The binder covers a patch of β-strands on a restriction endonuclease from Leptospira interrogans, together with the loops and helices that border them. Acidic and basic side chains lie close together on this surface, interspersed with hydrophobic ones and with backbone groups available for hydrogen bonding.

The target sequence is: MENFGFERLLKNLFIKLGSRETKIVPRSKDKGSDLIVEFYIFDIVPVQISVQAKHWNESNPVKREEIEQLKTGIESDGTNYGLFITSGIYTQEAMDYVEQLYTEGIIIHLIDGLQLSSLLFKESVFDLT

The starting design is an antibody Fv: VH: EVQLVQSGAEVKKPGESLKISCKGSGYTFTNYYIHWVRQAPGQRLEWMGSINANKGVPAYNQKFKDRFVFSLDTSVSTAYLQISSLKAEDTAVYYCARGRITTMEYWGQGTTVTVSS VL: DIQMTQSPSSVSASVGDRVTITCSASQGIDDYLNWYQQKPGKAPKLLIYHADRLQSGVPSRFSGSGSGTDFTLTISSLQPEDFATYYCQYDAYRTSTFGGGTKLEIK

Predicted structure:
């Protein structure tokens, strides 16, 4: 699945997970995020999340430099949180960098391909009828 | 109930500056985006940009990146649009609107700005 | 940049008529399209978001359809208060483009 179709899949997933708004970031306006998503905690407190997504397999793991792009996106979006999603895996260096960023007050959560597949199955995203 | 109340009409001369206020009430101001939209007489609506009220991060339509500044005072739940070096073509109604991210559900009443010599 | 083209630019209709207004995007925009109603001297009012979702408090005679490039706003039975200008809007993050508007006038 090309990255554009993957972002649409994730949009549908977020809607099923209860997002109140999901917006794709056009490539010409991309500052390091692919989507911006809003959820409500307890249906009261909105949370906006900067999302980057890679439709990559395990032979092309997400590296530290991709995480750094999402960090830039969070700063440019003015959001509080980042979410990185891949259909594959992360390098150890990428995971270490996320922990380093946490100590600097920058919060990014990682979703790998197994976790993503579990979410897609549980939410029945592929049953769109 | 959600309300956005804007400052009153302005009549200005070219070269002057102005600052429009937009006060939000009935919701937590810092949880949402404020968008600015312009409408010149007889023309379509134009999106000027937005500001994330949480961290005060503006995003401008490229057309409006010069002379137009978005700002906030969250202590009084108010967004501001500042326009410097006014030109005759700045004559328009200026609206603020509250967006979740982009969807503008609630609008201010508009501020009419007339720039004439 | 995405351009939004509305048609017709104006339409005359009678109370009770079914009215259809169209909006076309220069490129595919998925469902990132809103519809607004604006009366003279008033702020726009959101009617439809995400192409086909009715905003709270908007009468059910308004409906939206379409995805991709071609979108339609329909008023199933026109009421006196519906005479206004209608705008579509491409509505994405950090970018937004409004259509030129369609003025709905009493016949």
């Amino acid at each position: 699945m090309e990255n554009f179709g993957f972002e649409r899949l994730l949009k549908n997933l977020f809607i099923k997970l209860g997002s109140r708004e999901t917006k794709i970031v056009p490539r010409s306006k991309d500052k390091g995020s692919d989507l911006i998503v809003e959820f409500y905690i307890f249906d009261i407190v909105p949370v906006q999340i900067s999302v980057q997504a890679k439709h990559w397999n395990e032979s092309n793991p997400v590296k530290r430099e991709e995480i750094e792009q999402l960090k830039t996106g969070i700063e440019s979006d003015g959001t509080n949180y980042g979410l990185f999603i891949t259909s594959g895996i992360y390098t150890q260096e990428a995971m270490d960098y996320v922990e380093q960023l946490y100590t600097e007050g920058i919060i990014i959560h990682l979703i790998d391909g197994l976790q993503l597949s579990s979410l897609l199955f549980k939410e029945s995203v592929f049953d769109l009828t | 109930e959600v309300q956005l109340v804007q400052s009153g009409a302005e009549v200005k001369k070219p070269g002057e500056s102005l600052k429009i206020s937009c006060k939000g009430s009935g919701y937590t101001f810092t949880n949402y985006y404020i968008h600015w939209v312009r409408q010149a007489p007889g023309q379509r609506l134009e999106w000027m940009g937005s500001i994330n009220a949480n961290k005060g991060v503006p995003a401008y339509n490229q057309k409006f990146k010069d002379r137009f500044v978005f700002s906030l005072d969250t202590s009084v739940s108010t967004a501001y649009l500042q326009i410097s070096s006014l030109k005759a073509e700045d004559t328009a109604v200026y609206y603020c609107a509250r967006g979740r991210i982009t969807t503008m559900e609630y609008w201010g009443q508009g501020t009419t700005v007339t720039v004439s010599s | 940049d995405i351009q939004m083209t509305q048609s017709p630019s104006s339409v005359s209709a009678s109370v009770g008529d079914r009215v259809t207004i169209t909006c076309s995007a220069s490129q595919g925009i998925d469902d990132y399209l809103n519809w607004y109603q604006q009366k003279p001297g008033k702020a726009p009012k959101l009617l439809i978001y995400h192409a086909d979702r009715l905003q709270s408090g908007v009468p059910s005679r308004f409906s939206g359809s379409g995805s991709g490039t071609d979108f339609t706003l329909t008023i199933s039975s026109l009421q006196p208060e519906d005479f206004a200008t209608y705008y579509c809007q491409y509505d994405a993050y950090r970018t937004s483009t409004f259509g030129g508007g369609t003025k709905l006038e009493i016949k």

Residues are numbered sequentially along each chain, not by an antibody scheme. Binder residues carry a VH or VL label; unlabelled residues belong to the target. All structures and binding effects here are computed, and none has been measured. Each mutant is compared with the parent, the best design up to that point.

## VH K55Y + VL Y32W + VL D91T

In the starting design, VH Lys55 rests against Gly78. VL Tyr32 lies against Lys11, Lys23 and Ile24, and VL Asp91 holds Lys23 through a salt bridge and a backbone hydrogen bond.

Predicted binding is reduced, and the mutant cannot be placed reliably on the target. Removing the charge that pairs with Lys23 is a plausible cause, but the two bulkier replacements could also contribute.

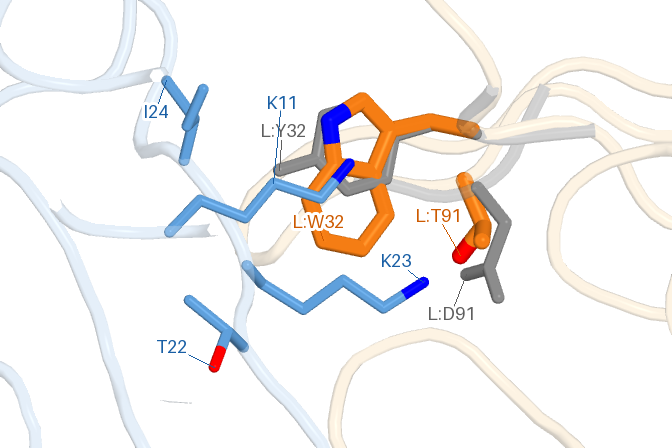
VL Y32W + D91T laid onto the parent's pose near Lys11, Lys23 and Ile24, with old side chains gray, new ones orange and target residues blue. Throughout, dashed lines are the polar contacts of just the one model drawn; the text follows the consensus of the predictions, so the two can differ.

## VH N52S + VL Y93W + VL T95S

VH Asn52 hydrogen-bonds to the backbone of Asp77 and Gly78. VL Tyr93 covers Val25, Ile36 and Asp77, hydrogen-bonding to the last, while VL Thr95 touches Pro26 and Lys29.

This mutant ranks far higher and becomes the parent. VH Ser52 keeps the bond to Gly78, VL Trp93 covers the same residues as the tyrosine, and VL Ser95 only grazes Lys29. The broader indole may fit the hydrophobic patch better, although the gain cannot be assigned to any one substitution.

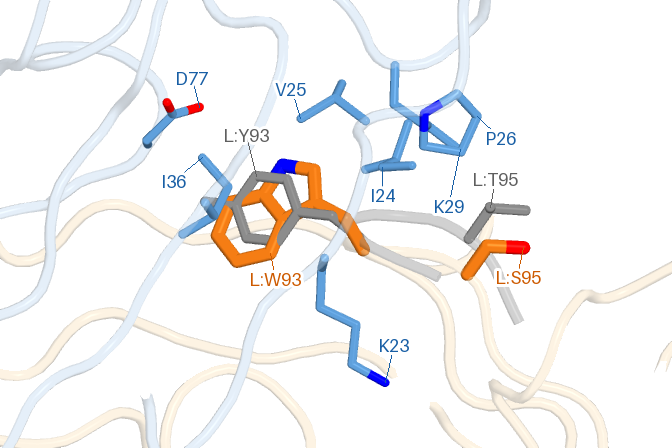
VL Y93W + T95S with Val25, Pro26, Lys29, Ile36 and Asp77.

## VH R100E

VH Arg100, in CDR-H3, contacts Glu21 and hydrogen-bonds to the backbone of Arg20, close to that residue's own positive charge.

Reversing the charge brings a large predicted loss. VH Glu100 forms a salt bridge with Arg20 and a hydrogen bond to Tyr40, but it also approaches Glu38, apparently exchanging one repulsion for another. Nearby, VH Ile101 loses its backbone bond to Glu21 and VH Tyr32 its bond to Tyr40.

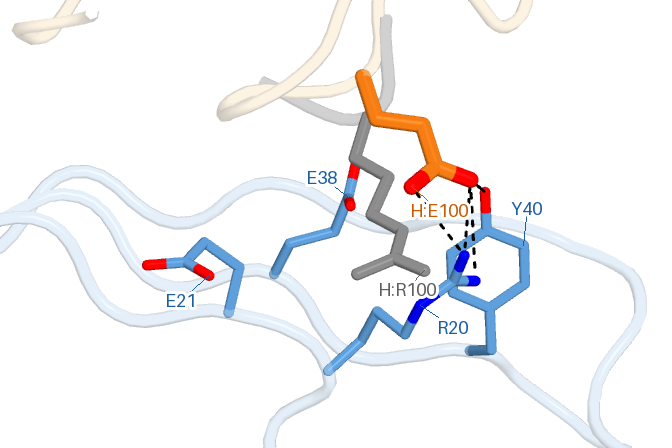
VH R100E among Arg20, Glu21, Glu38 and Tyr40.

## VH K55N + VH R100E + VL R94K

The parent's VH Lys55 touches Gly78, VH Arg100 meets Arg20 and Glu21, and VL Arg94 hydrogen-bonds to the Ser76 backbone.

The mutant is predicted to bind much more weakly, in a shifted pose. VH Asn55 reaches the Glu75 backbone, and VL Lys94 keeps the Ser76 bond while touching Asp77. VH Glu100 again lies near Glu38, now without its salt bridge. Since R100E is strongly unfavorable alone, it may account for much of the loss.

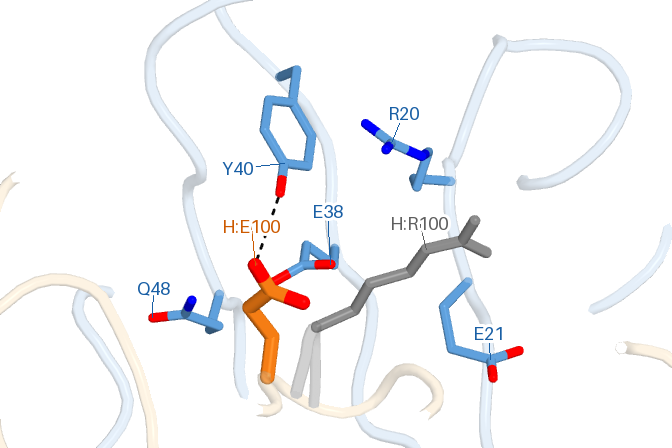
VH R100E in the triple mutant, with Arg20, Glu21, Glu38, Tyr40 and Gln48.

## VH T103S

VH Thr103 hydrogen-bonds to Glu21 through both its side chain and its backbone.

Removing its methyl group is expected to hurt. Serine retains a hydroxyl but makes no persistent target contact, and the VH bonds from Asn31 to Gln48 and from Tyr32 to Tyr40 disappear. Threonine's β-branch probably helps hold the loop and its hydroxyl in position.

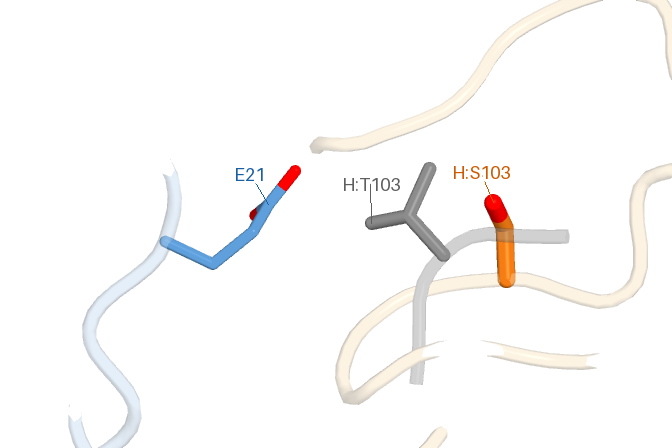
VH T103S beside Glu21.

## VL W93F

VL Trp93, in CDR-L3, spans Val25, Ile36 and Asp77.

With phenylalanine here, the design ranks lower. The smaller ring still meets Ile36 and Asp77 but no longer Val25, suggesting that coverage of the patch matters as well as aromatic character.

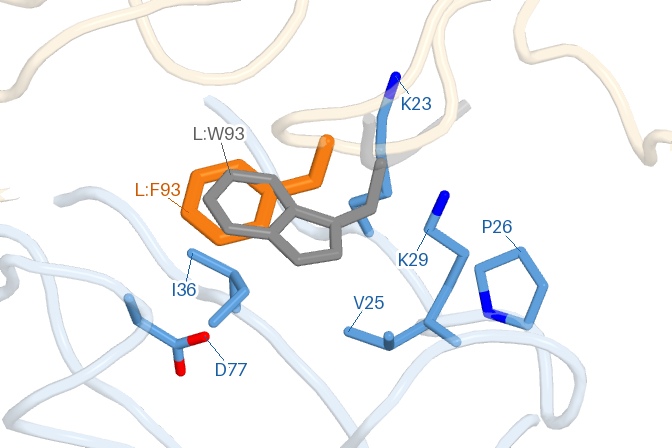
VL W93F with Val25, Pro26, Ile36 and Asp77.

## VH N31P

VH Asn31 lies against Pro46 and makes a backbone hydrogen bond to Gln48.

The result is a predicted loss. Proline preserves both interactions, so its own contacts offer no explanation. The adjacent VH Tyr32 does lose its bond to Tyr40, perhaps because proline constrains CDR-H1.

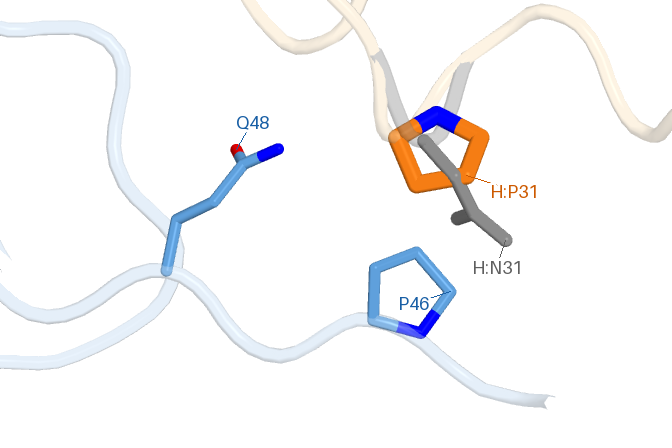
VH N31P next to Pro46 and Gln48.

## VH S52E

VH Ser52, in CDR-H2, hydrogen-bonds to the Gly78 backbone.

Predicted binding falls sharply, and no dependable pose emerges. Glutamate is probably too long for such a close approach to the backbone, and it would bring negative charge toward Asp77.

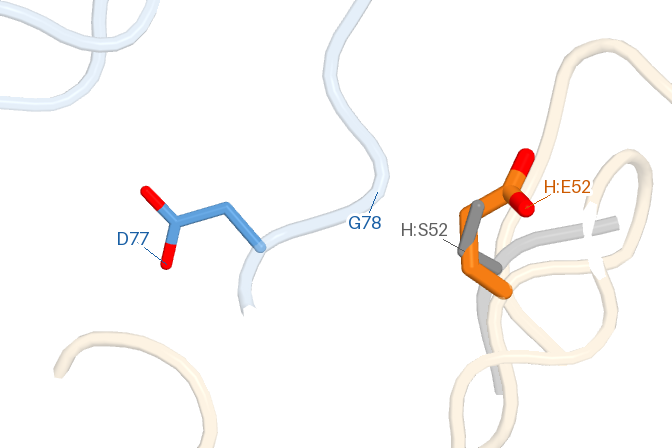
VH S52E beside Asp77 and Gly78.

## VL W93D

This substitution puts a carboxylate in place of the indole lying over Val25, Ile36 and Asp77.

The mutant ranks far lower, and its position on the target is uncertain. Aspartate offers little surface to the two aliphatic residues and would repel Asp77, which could explain a heavier penalty than phenylalanine incurs.

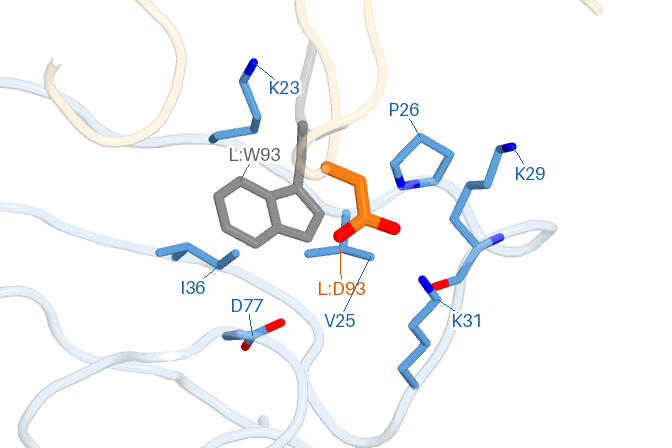
VL W93D with Val25, Ile36, Asp77 and neighboring target residues.

## VH Y33H

VH Tyr33 leans on Gln48 and hydrogen-bonds to the Asp77 backbone.

A large predicted loss follows, with no well-defined complex. Histidine is aromatic and can form hydrogen bonds, but it is likely too short to serve both sites.

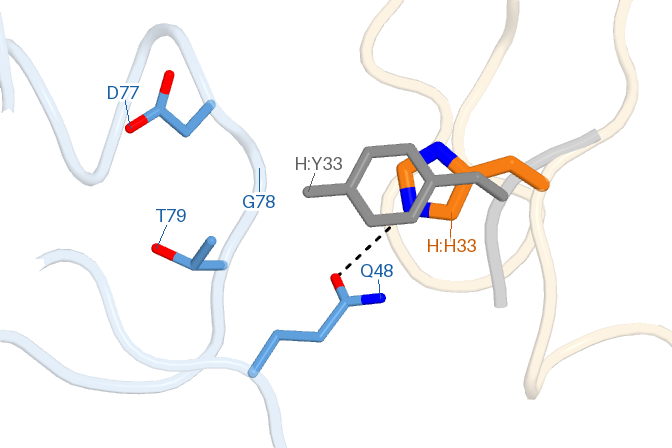
VH Y33H with Gln48, Asp77, Gly78 and Thr79.

## VL Y32D

VL Tyr32, in CDR-L1, contacts Lys11 and Lys23 and hydrogen-bonds to Lys11 and the backbone of Thr22 and Ile24.

Predicted binding is improved, and the mutant becomes the new parent. VL Asp32 forms salt bridges with both lysines; elsewhere, VL His50 gains a hydrogen bond to Glu21 and VH Thr102 loses one to Lys23. Between two positive charges, a carboxylate seems worth more than the ring and its bonds to the backbone.

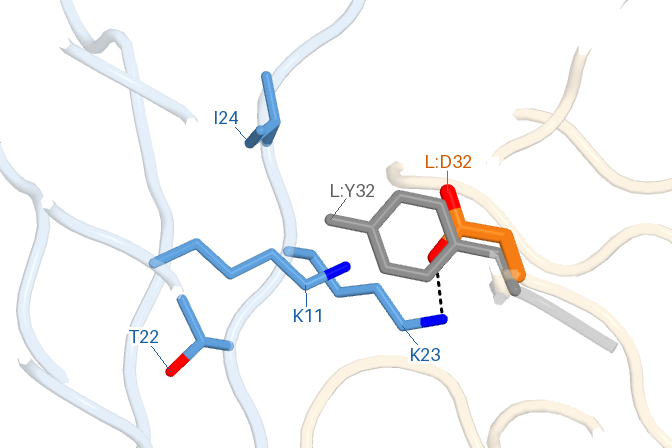
VL Y32D among Lys11, Thr22, Lys23 and Ile24.

## VH I101L

VH Ile101 nestles against Glu21, Ile36, Val37 and Glu38, with a backbone hydrogen bond to Glu21.

The leucine mutant is predicted to bind more weakly. It keeps all these contacts and adds Gln48, so they do not explain the result. Isoleucine's β-branched shape may simply suit the loop better.

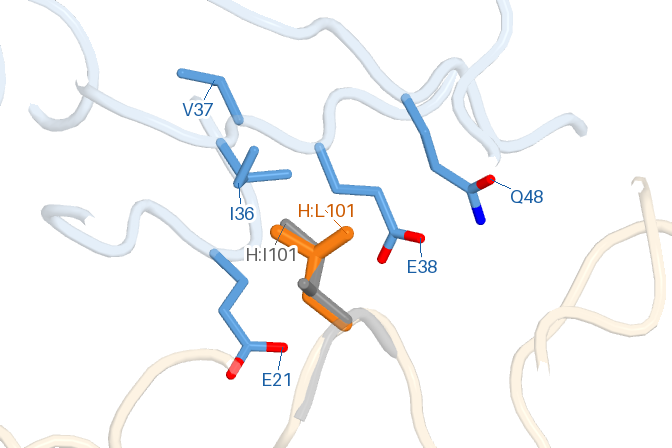
VH I101L with Glu21, Ile36, Val37, Glu38 and Gln48.

## VH Y32E

VH Tyr32 hydrogen-bonds to Tyr40 and rests on Pro46.

Glutamate lowers predicted binding. It gives up both contacts and only brushes Gln48. Unlike the VL tyrosine between the lysines, this ring faces uncharged residues, so a carboxylate presumably gains little to offset the lost packing.

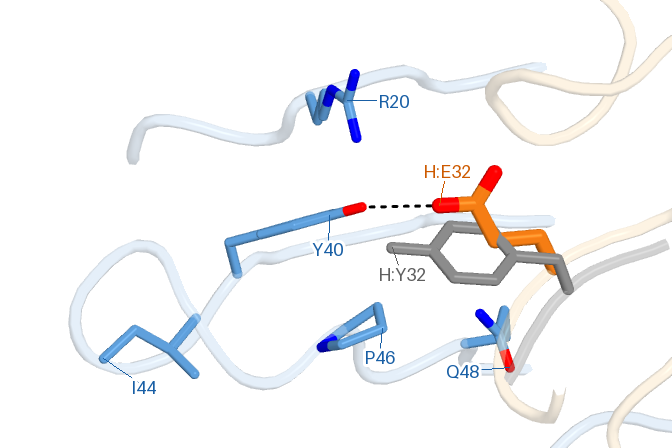
VH Y32E near Tyr40, Pro46 and Gln48.

## VL D91V

VL Asp91 makes a salt bridge and a backbone hydrogen bond to Lys23, though it also sits near the negative Glu21.

Valine is expected to hurt badly, and no credible binding mode is found. Pairing with Lys23 appears to outweigh any repulsion from Glu21. The earlier mutant with threonine here, also neutral and β-branched, fits this reading.

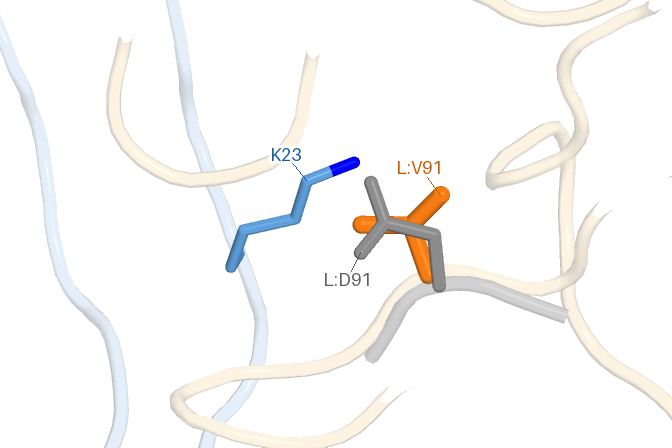
VL D91V beside Lys23.

## VH V57N + VH R100Q + VH T102R

VH Val57 touches Gly78, and VH Arg100 lies against Arg20 and Glu21. VH Thr102 hydrogen-bonds to Glu21 and contacts Lys23.

Together these substitutions rank far lower, leaving the pose unresolved. A long, positive side chain next to Lys23 is one possible cause, but the three effects cannot be separated.

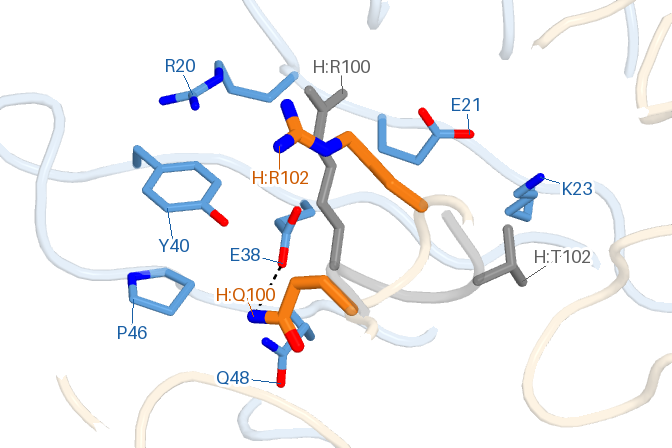
VH R100Q + T102R with Arg20, Glu21, Lys23, Glu38 and Tyr40.

## VH R100I

VH Arg100 still contacts Glu21 and bonds to the backbone of the like-charged Arg20.

Isoleucine gives a predicted gain and is carried into the parent. It settles against Glu38, Tyr40 and Pro46 and makes a backbone hydrogen bond to Gln48. Its neighbors rearrange: VH Ile101 leaves Glu21, VH Arg98 bonds to Tyr40, and VH Tyr32 trades its hydrogen bond to Tyr40 for packing. A compact nonpolar side chain probably fills this site while avoiding repulsion from either Arg20 or Glu38.

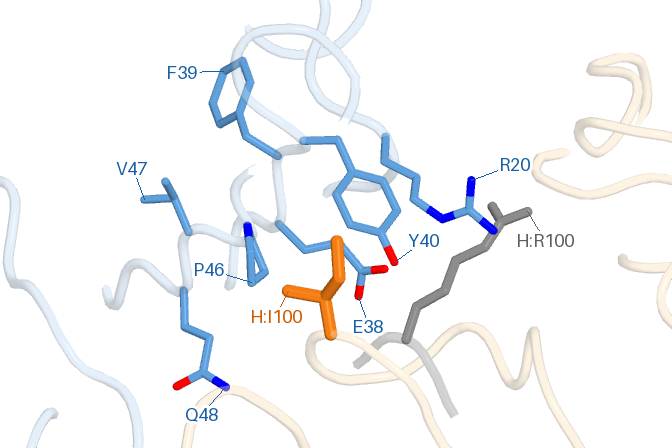
VH R100I with Arg20, Glu38, Tyr40, Pro46 and Gln48.

## VH I100Y

VH Ile100 sits against Glu38, Tyr40 and Pro46, its backbone bonded to Gln48.

Predicted binding is greatly reduced. Tyrosine contacts Glu21 and Tyr40 but loses Glu38, Pro46 and Gln48, and the VH bonds from Asn54 to Asn80, Arg98 to Tyr40 and Ile101 to Glu38 are lost too. The ring seems too large for the space isoleucine occupies.

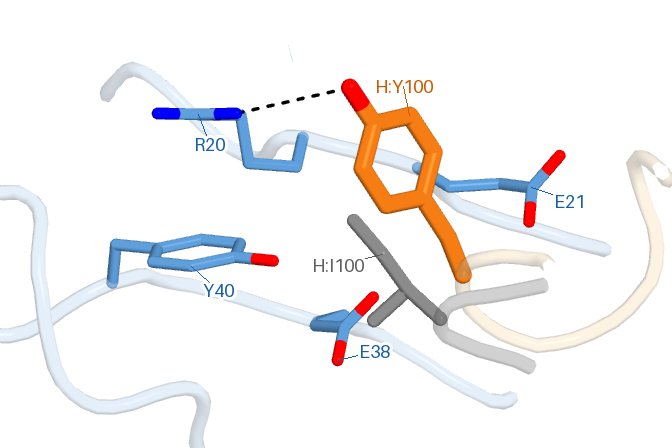
VH I100Y, with the parent laid onto the mutant's pose, near Arg20, Glu21, Glu38 and Tyr40.

## What the target asks of a binder

The best design carries VH N52S + R100I and VL Y32D + Y93W + T95S. It ranks far above the starting design, with a confidently predicted interface.

Its sequence is: VH: EVQLVQSGAEVKKPGESLKISCKGSGYTFTNYYIHWVRQAPGQRLEWMGSISANKGVPAYNQKFKDRFVFSLDTSVSTAYLQISSLKAEDTAVYYCARGIITTMEYWGQGTTVTVSS VL: DIQMTQSPSSVSASVGDRVTITCSASQGIDDDLNWYQQKPGKAPKLLIYHADRLQSGVPSRFSGSGSGTDFTLTISSLQPEDFATYYCQYDAWRSSTFGGGTKLEIK

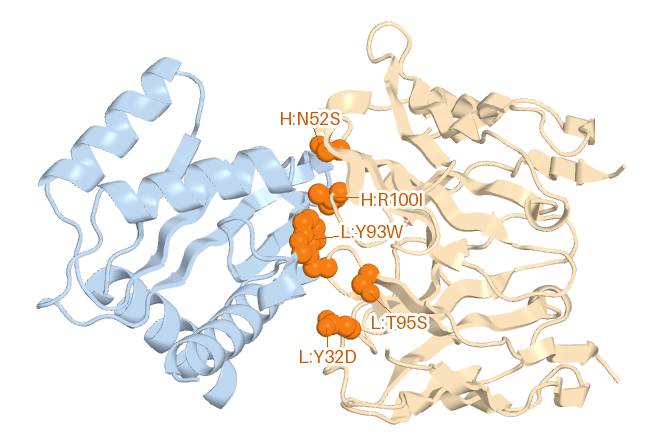
The final complex, with the target pale blue, the binder pale orange and side chains that differ from the start as orange spheres.

The predictions favor acidic residues facing the target's basic cluster: VL Asp32 pairs with Lys11 and Lys23, and VL Asp30 with Arg8 and Lys11. Aspartate is also preferred at VL 91, although the final model shows only its backbone bond to Lys23. Beside them, the patch around Val25, Pro26 and Ile36 favors a broad aromatic, VL Trp93.

Across the strands, the preference is for compact β-branched side chains, with isoleucine at VH 100 and 101 and threonine at VH 103. Tyrosines suit VH 32, against Tyr40 and Pro46, and VH 33, reaching from Gln48 to the backbone of Asp77 and Gly78. A small polar residue at VH 52 fits against that same loop.

The predictions argue against carboxylates near Glu38 or Asp77, a bulky ring at VH 100, proline at VH 31, and smaller side chains at VH 33 or VL 93. On this mixed surface, an added charge is favored where it meets a cluster of opposite charges, and elsewhere even conservative changes of shape can reduce predicted binding.